User: The target is the YlxR domain-containing protein.

Target sequence: MKKRKIPMRKDLLTDTMQPKKELVRIVIDKEKNVSVDPTGKKAGRGAYVSLDPTKIKVAKEKHILDRSLGAKVPDGFYDELYSYVDHQKARKELFGDK

Starting nanobody, numbered sequentially along the chain: QVQLQESGGGLVQAGGSLTLSCAVSGLTDSTYSVGWFRQAPGKEREFVAAIVLIAGNTYYTDSVKGRFTISRDNAKNTVFLQMNSLKPEDTAVYYCAAAVPVISTNYEKPSLYDYWGQGTQVTVSS

Advisor: All structures and binding outcomes here are computed predictions rather than measurements.

User: Weaker or stronger: the binder with tyrosine 107 to leucine?

Advisor: Much weaker, by prediction. The binder's Tyr107, in CDR3, hydrogen-bonds to the target's Glu80. Leucine has no hydroxyl to offer that carboxylate, which may be why the variant finds no reliable placement. The starting design remains the running best.

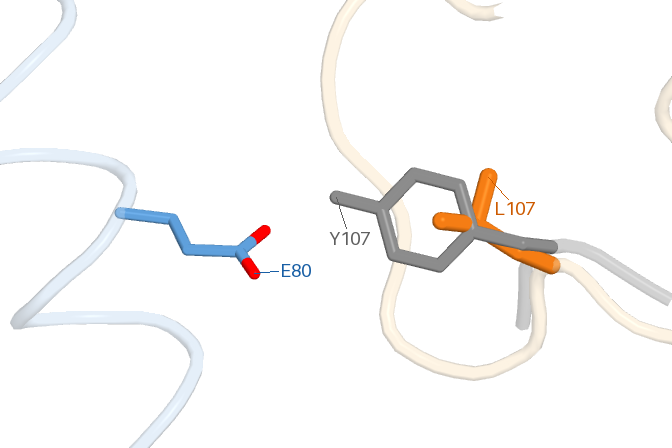
Tyrosine 107 to leucine beside Glu80, with the old side chain gray, the new one orange and target residues blue. In every panel, a dashed line is a polar contact in that particular model; the text goes by what most predictions agree on, which may be fewer bonds.

User: Good or bad for binding: isoleucine 54 to methionine?

Advisor: Bad, in the prediction. The binder's Ile54, in CDR2, rests against Ser83 and His87 on a target helix. Methionine keeps both and also reaches Tyr84, so the contacts don't explain the decline. The swap is dropped.

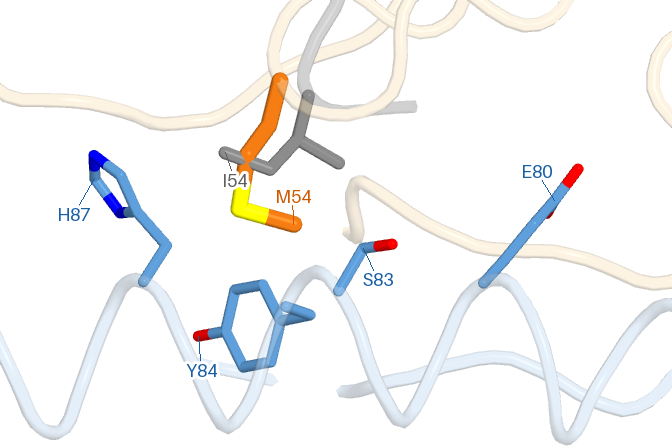
Isoleucine 54 to methionine, with the target's Glu80, Ser83, Tyr84 and His87.

User: Does proline 101 to leucine strengthen how the binder holds onto the target?

Advisor: No, predicted binding gets much weaker, with no dependable pose. The binder's Pro101 only grazes the target's Val36, Pro38 and Lys42. Proline restricts the backbone, so it may help shape CDR3 in this particular sequence, and it stays.

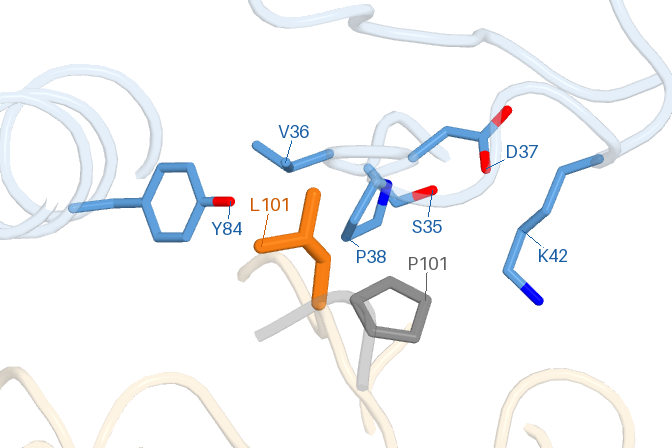
Proline 101 to leucine, overlaid on the earlier pose near the target's Val36, Pro38, Lys42 and Tyr84.

User: Should tyrosine 59 to asparagine, leucine 112 to phenylalanine and aspartate 114 to glutamate be considered a gain-of-binding variant?

Advisor: No, it is predicted to lose binding heavily, and its placement is uncertain. The binder's Tyr59, in CDR2, hydrogen-bonds to the target's Glu80, while Leu112 and Asp114 in CDR3 make no consistent contact. The shorter asparagine may not reach Glu80, though any of these swaps could contribute. None is kept.

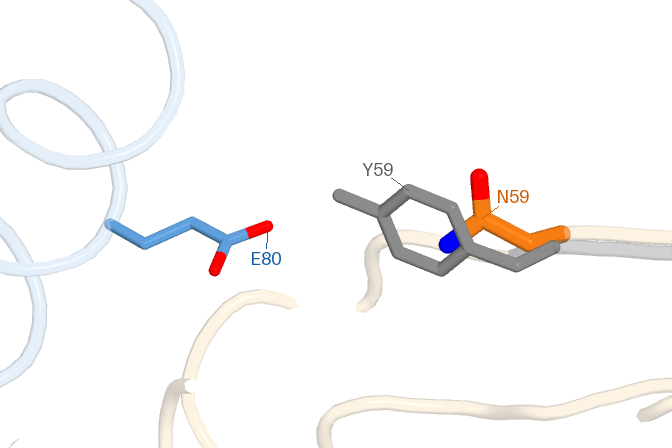
Tyrosine 59 to asparagine, with the target's Glu80.

User: Weaker or stronger: the binder with isoleucine 103 to valine?

Advisor: Stronger, by prediction. The binder's Ile103, in CDR3, pairs its backbone with the target's Val36 and nestles against Val36, Phe77, Glu80 and Tyr84. Valine keeps all of this except the Tyr84 contact. Being similarly branched and hydrophobic but smaller, it may sit more easily between the target's strand and helix. This becomes the running best.

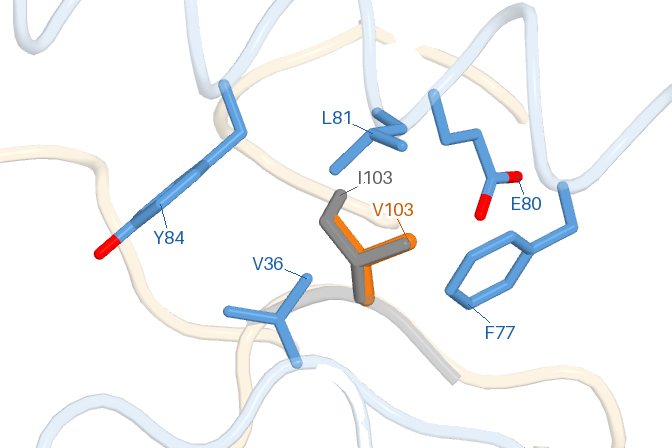
Isoleucine 103 to valine among the target's Val36, Phe77, Glu80, Leu81 and Tyr84.

User: Good or bad for binding: aspartate 29 to serine, threonine 105 to tyrosine and lysine 109 to asparagine?

Advisor: Very bad, in the prediction, and no convincing complex emerges. The binder's Asp29, in CDR1, forms a salt bridge with the target's Arg91, and its Lys109 does so with the target's Asp29 and Glu31. The binder's Thr105 hydrogen-bonds to the target's Val34 backbone and lies against Val34, Pro74 and Phe77. Lost charges and a bulky ring are both plausible causes, so all three swaps are dropped without separating them.

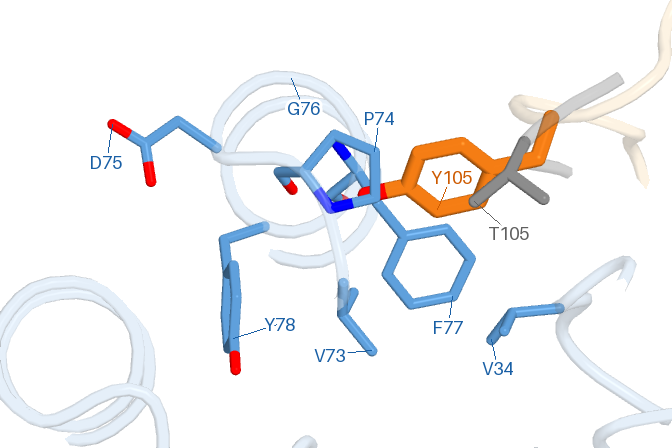
Threonine 105 to tyrosine, overlaid on the earlier pose near the target's Val34, Pro74 and Phe77.

User: Do proline 101 to leucine, serine 104 to threonine and lysine 109 to arginine strengthen the binder's hold?

Advisor: No, predicted binding gets much weaker and the pose is unreliable. In the running best, Pro101 touches the target's Ser35 and Lys42, Ser104 hydrogen-bonds to its Val34 backbone, and Lys109 pairs with its Asp29 and Glu31. Threonine keeps a hydroxyl and arginine a positive charge, so no obvious chemistry is missing there. Leu101 has already fared badly alone, but the cause is unresolved. The running best stands.

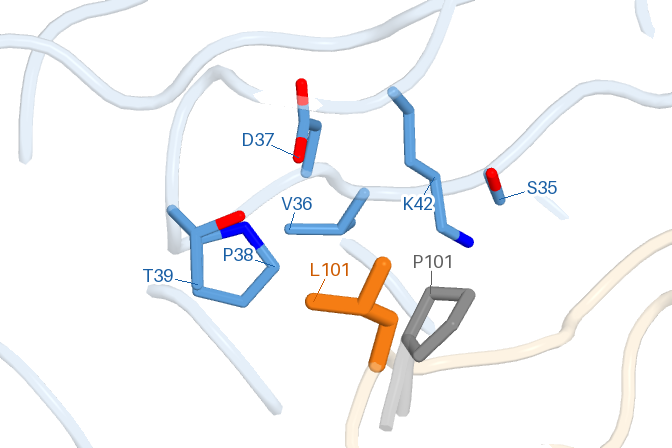
Proline 101 to leucine, with the target's Ser35, Val36, Pro38 and Lys42.

User: Should proline 101 to leucine, serine 104 to threonine and aspartate 114 to asparagine be considered a gain-of-binding variant?

Advisor: Yes, it gains predicted binding and becomes the running best. The binder's Leu101 meets the target's Tyr84 instead of Ser35 and Lys42. Thr104 keeps the bond to the Val34 backbone and adds contact with Ser35, while Asn114 has no lasting contact. Elsewhere, the binder's Asn57 gains a hydrogen bond to the target's Gly76 backbone, its Thr31 and Ile54 leave His87, and its Val102 leaves Tyr84.

So leucine at 101 is acceptable in some settings. Compared with the previous variant, this one keeps Lys109 and carries Asn114, and either could account for the difference.

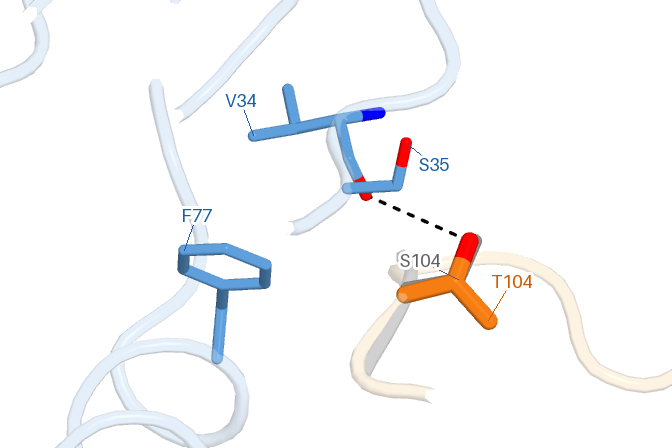
Serine 104 to threonine, with the target's Val34, Ser35 and Phe77.

User: Weaker or stronger: the binder with isoleucine 54 to leucine, leucine 101 to asparagine and proline 110 to glutamate?

Advisor: Stronger, by prediction, making this the running best. The binder's Leu54 only brushes the target's Ser83, where isoleucine sat more closely. Asn101 gives up close packing with Tyr84 for glancing contact with Pro38, Tyr84 and Gln88. Position 110 has no regular contact either way, and the binder's Thr31 returns to the target's His87. These modest shifts don't clearly explain the gain or single out a swap.

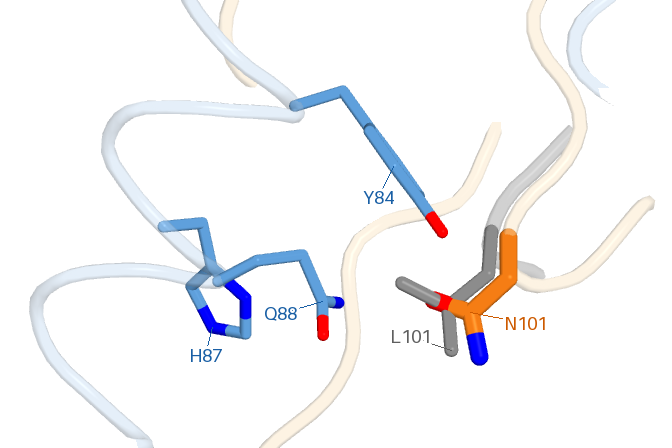
Leucine 101 to asparagine, with the target's Tyr84, His87 and Gln88.

User: Good or bad for binding: aspartate 29 to serine, threonine 31 to serine and threonine 105 to isoleucine?

Advisor: Very bad, in the prediction, with no trustworthy pose. The binder's Asp29 loses the charge that pairs with the target's Arg91, and Thr31, which leans on His87, loses a methyl group. Isoleucine could suit the Val34, Pro74 and Phe77 surface beside the binder's Thr105, but lacks a hydroxyl for the Val34 backbone. Positions 29 and 105 have again changed together, so their effects stay entangled. Nothing is kept.

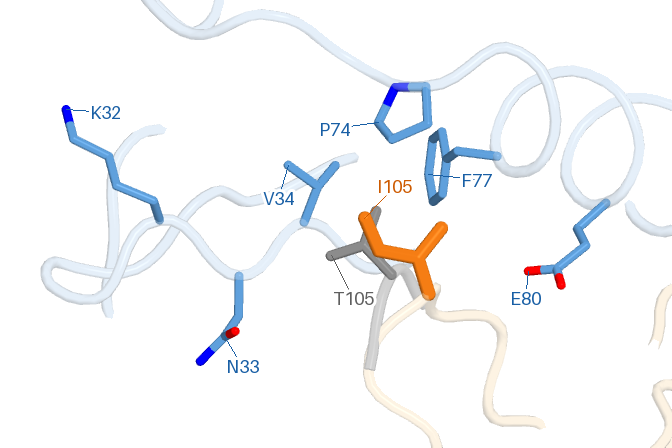
Threonine 105 to isoleucine, with the target's Asn33, Val34, Pro74 and Phe77.

User: Do leucine 54 to phenylalanine, threonine 104 to glutamine and tyrosine 107 to alanine strengthen the binder's hold?

Advisor: No, predicted binding gets much weaker, without a settled placement. The binder's Leu54 only skims the target's Ser83, but Thr104 engages the Val34 backbone and Ser35, and Tyr107 both bonds to and rests on Glu80. Alanine removes that ring and hydroxyl, echoing the leucine result, though the longer glutamine or bulkier phenylalanine may also hurt. The swaps are discarded.

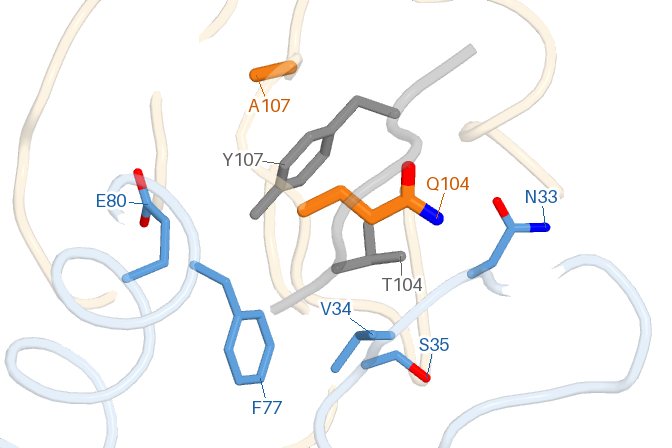
Threonine 104 to glutamine and tyrosine 107 to alanine, with the target's Val34, Ser35 and Glu80.

User: Should leucine 54 to histidine, valine 103 to phenylalanine and threonine 104 to isoleucine be considered a gain-of-binding variant?

Advisor: No, it is predicted to lose binding heavily, and no clear pose forms. In the running best, Val103 is enclosed by the target's Val36, Phe77, Glu80 and, once more, Tyr84, so phenylalanine may be too large. Ile104 has no hydroxyl for the target's Val34 backbone, and the effect of His54 near Ser83 cannot be separated. The running best stands.

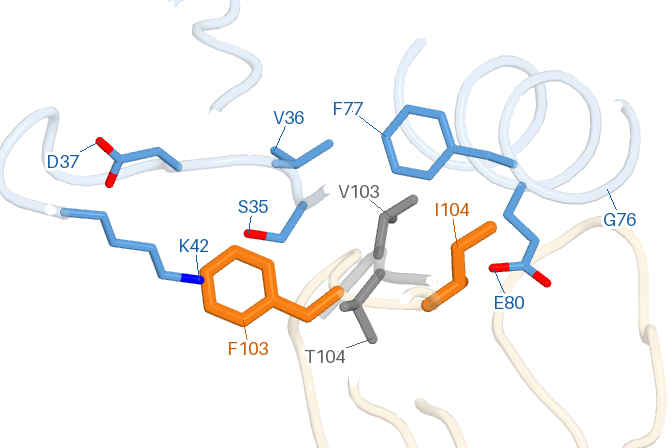
Valine 103 to phenylalanine and threonine 104 to isoleucine, overlaid on the earlier pose near the target's Ser35, Val36, Phe77 and Glu80.

User: Weaker or stronger: the binder with threonine 31 to valine, threonine 104 to serine and glutamate 108 to aspartate?

Advisor: Much weaker, by prediction. The binder's Val31 lets go of the target's His87, and Ser104 still touches Ser35 but no longer bonds to Val34. Position 108 has no consistent contact before or after. The binder's Asn57 also loses its hydrogen bonds to Gly76 and Glu80, and its Lys109 the salt bridge to Glu31. Ser104 bonded to Val34 in earlier designs, so this suggests a broader shift of the interface. None of these carries forward.

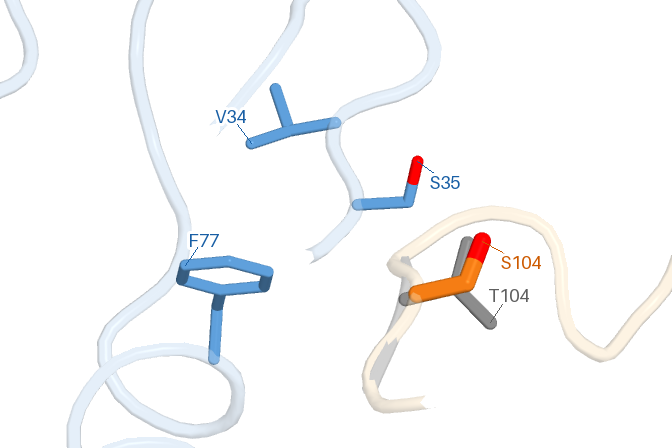
Threonine 104 to serine, with the target's Val34, Ser35 and Phe77.

User: Good or bad for binding: asparagine 106 to glutamine?

Advisor: Bad, in the prediction. The binder's Asn106 lies against the target's Asn33, and glutamine keeps that contact while adding a hydrogen bond. The contacts don't account for the loss, though holding a longer, more flexible side chain in place may carry a cost. Asn106 stays.

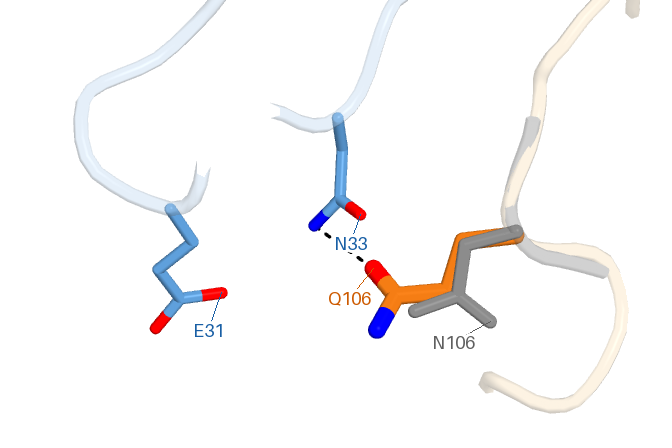
Asparagine 106 to glutamine, with the target's Glu31 and Asn33.

User: Do valine 52 to tryptophan, asparagine 57 to glycine and tyrosine 107 to asparagine strengthen the binder's hold?

Advisor: No, predicted binding gets much weaker. All three binder positions meet the target's Glu80. Trp52 still touches it, but Gly57 loses the hydrogen bonds to Glu80 and the Gly76 backbone, and Asn107 falls out of contact. The binder's Tyr59 loses its Glu80 bond too. Leu54 moves against the target's Ser83, which seems poor compensation for stripping the carboxylate of its partners. The variant is set aside.

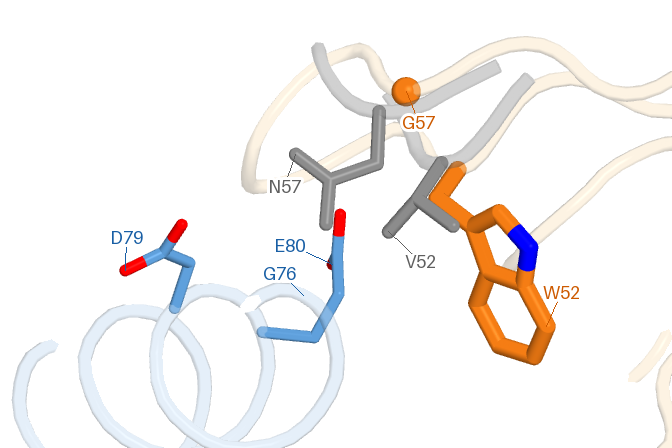
Asparagine 57 to glycine and valine 52 to tryptophan, with the target's Gly76, Asp79 and Glu80.

User: Should asparagine 57 to arginine be considered a gain-of-binding variant?

Advisor: No, it loses predicted binding. The binder's Arg57 touches the target's Gly76 and Glu80 and forms a salt bridge with the latter, but gives up asparagine's hydrogen bond to the Gly76 backbone. A compact amide linking both residues appears to fit better than a long, charged side chain. Asn57 stays.

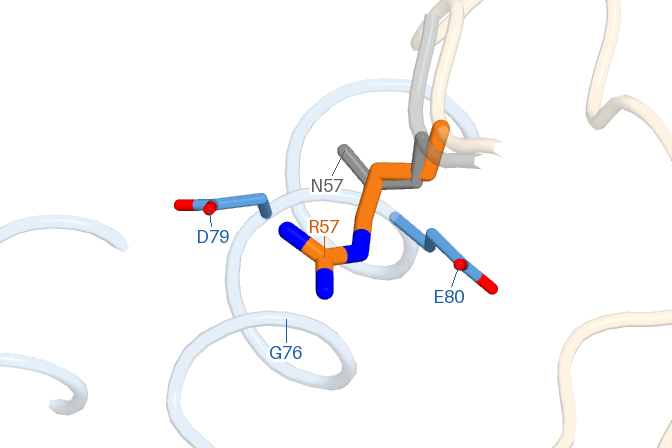
Asparagine 57 to arginine, with the target's Gly76, Asp79 and Glu80.

User: Which design comes out best, and what does this target want?

Advisor: The best carries Leu54, Asn101, Val103, Thr104, Glu110 and Asn114. It is predicted to bind far better than the start, with a confidently modelled interface.

Its sequence: QVQLQESGGGLVQAGGSLTLSCAVSGLTDSTYSVGWFRQAPGKEREFVAAIVLLAGNTYYTDSVKGRFTISRDNAKNTVFLQMNSLKPEDTAVYYCAAAVNVVTTNYEKESLYNYWGQGTQVTVSS

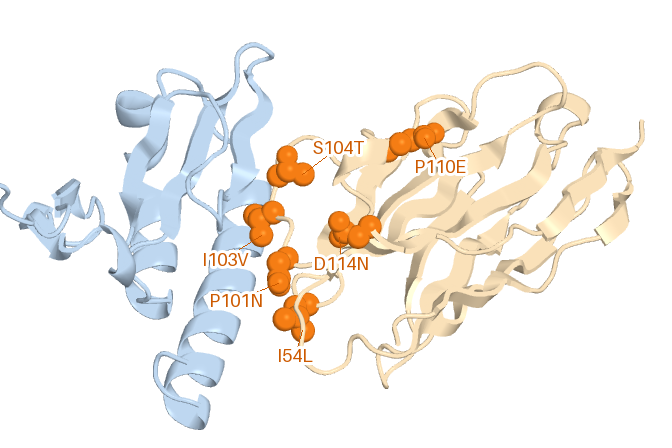
The final complex, with the target pale blue, the binder pale orange and side chains that differ from the start as orange spheres.

The predictions favor surrounding the target's Glu80 with neutral hydrogen-bond donors, namely the binder's Asn57, Tyr59 and Tyr107, with Val52 and Ala55 packed alongside. They also favor pairing the CDR3 backbone with the target's strand at Val34 and Val36. There the binder does best with a small, branched hydrophobic residue at 103, compact hydroxyl-bearing threonines at 104 and 105, and asparagine at 106.

At the edges, the best design keeps its Asp29 paired with the target's Arg91, Lys109 with Glu31, and Thr31 against His87, though none of these is tested alone. The binder's position 101 depends on the surrounding sequence.

The predictions argue against removing Glu80's partners or lengthening the side chains at 57 and 106, even for a new salt bridge or hydrogen bond. Less certainly, since those swaps come in groups, they disfavor bulky residues at 103 to 105.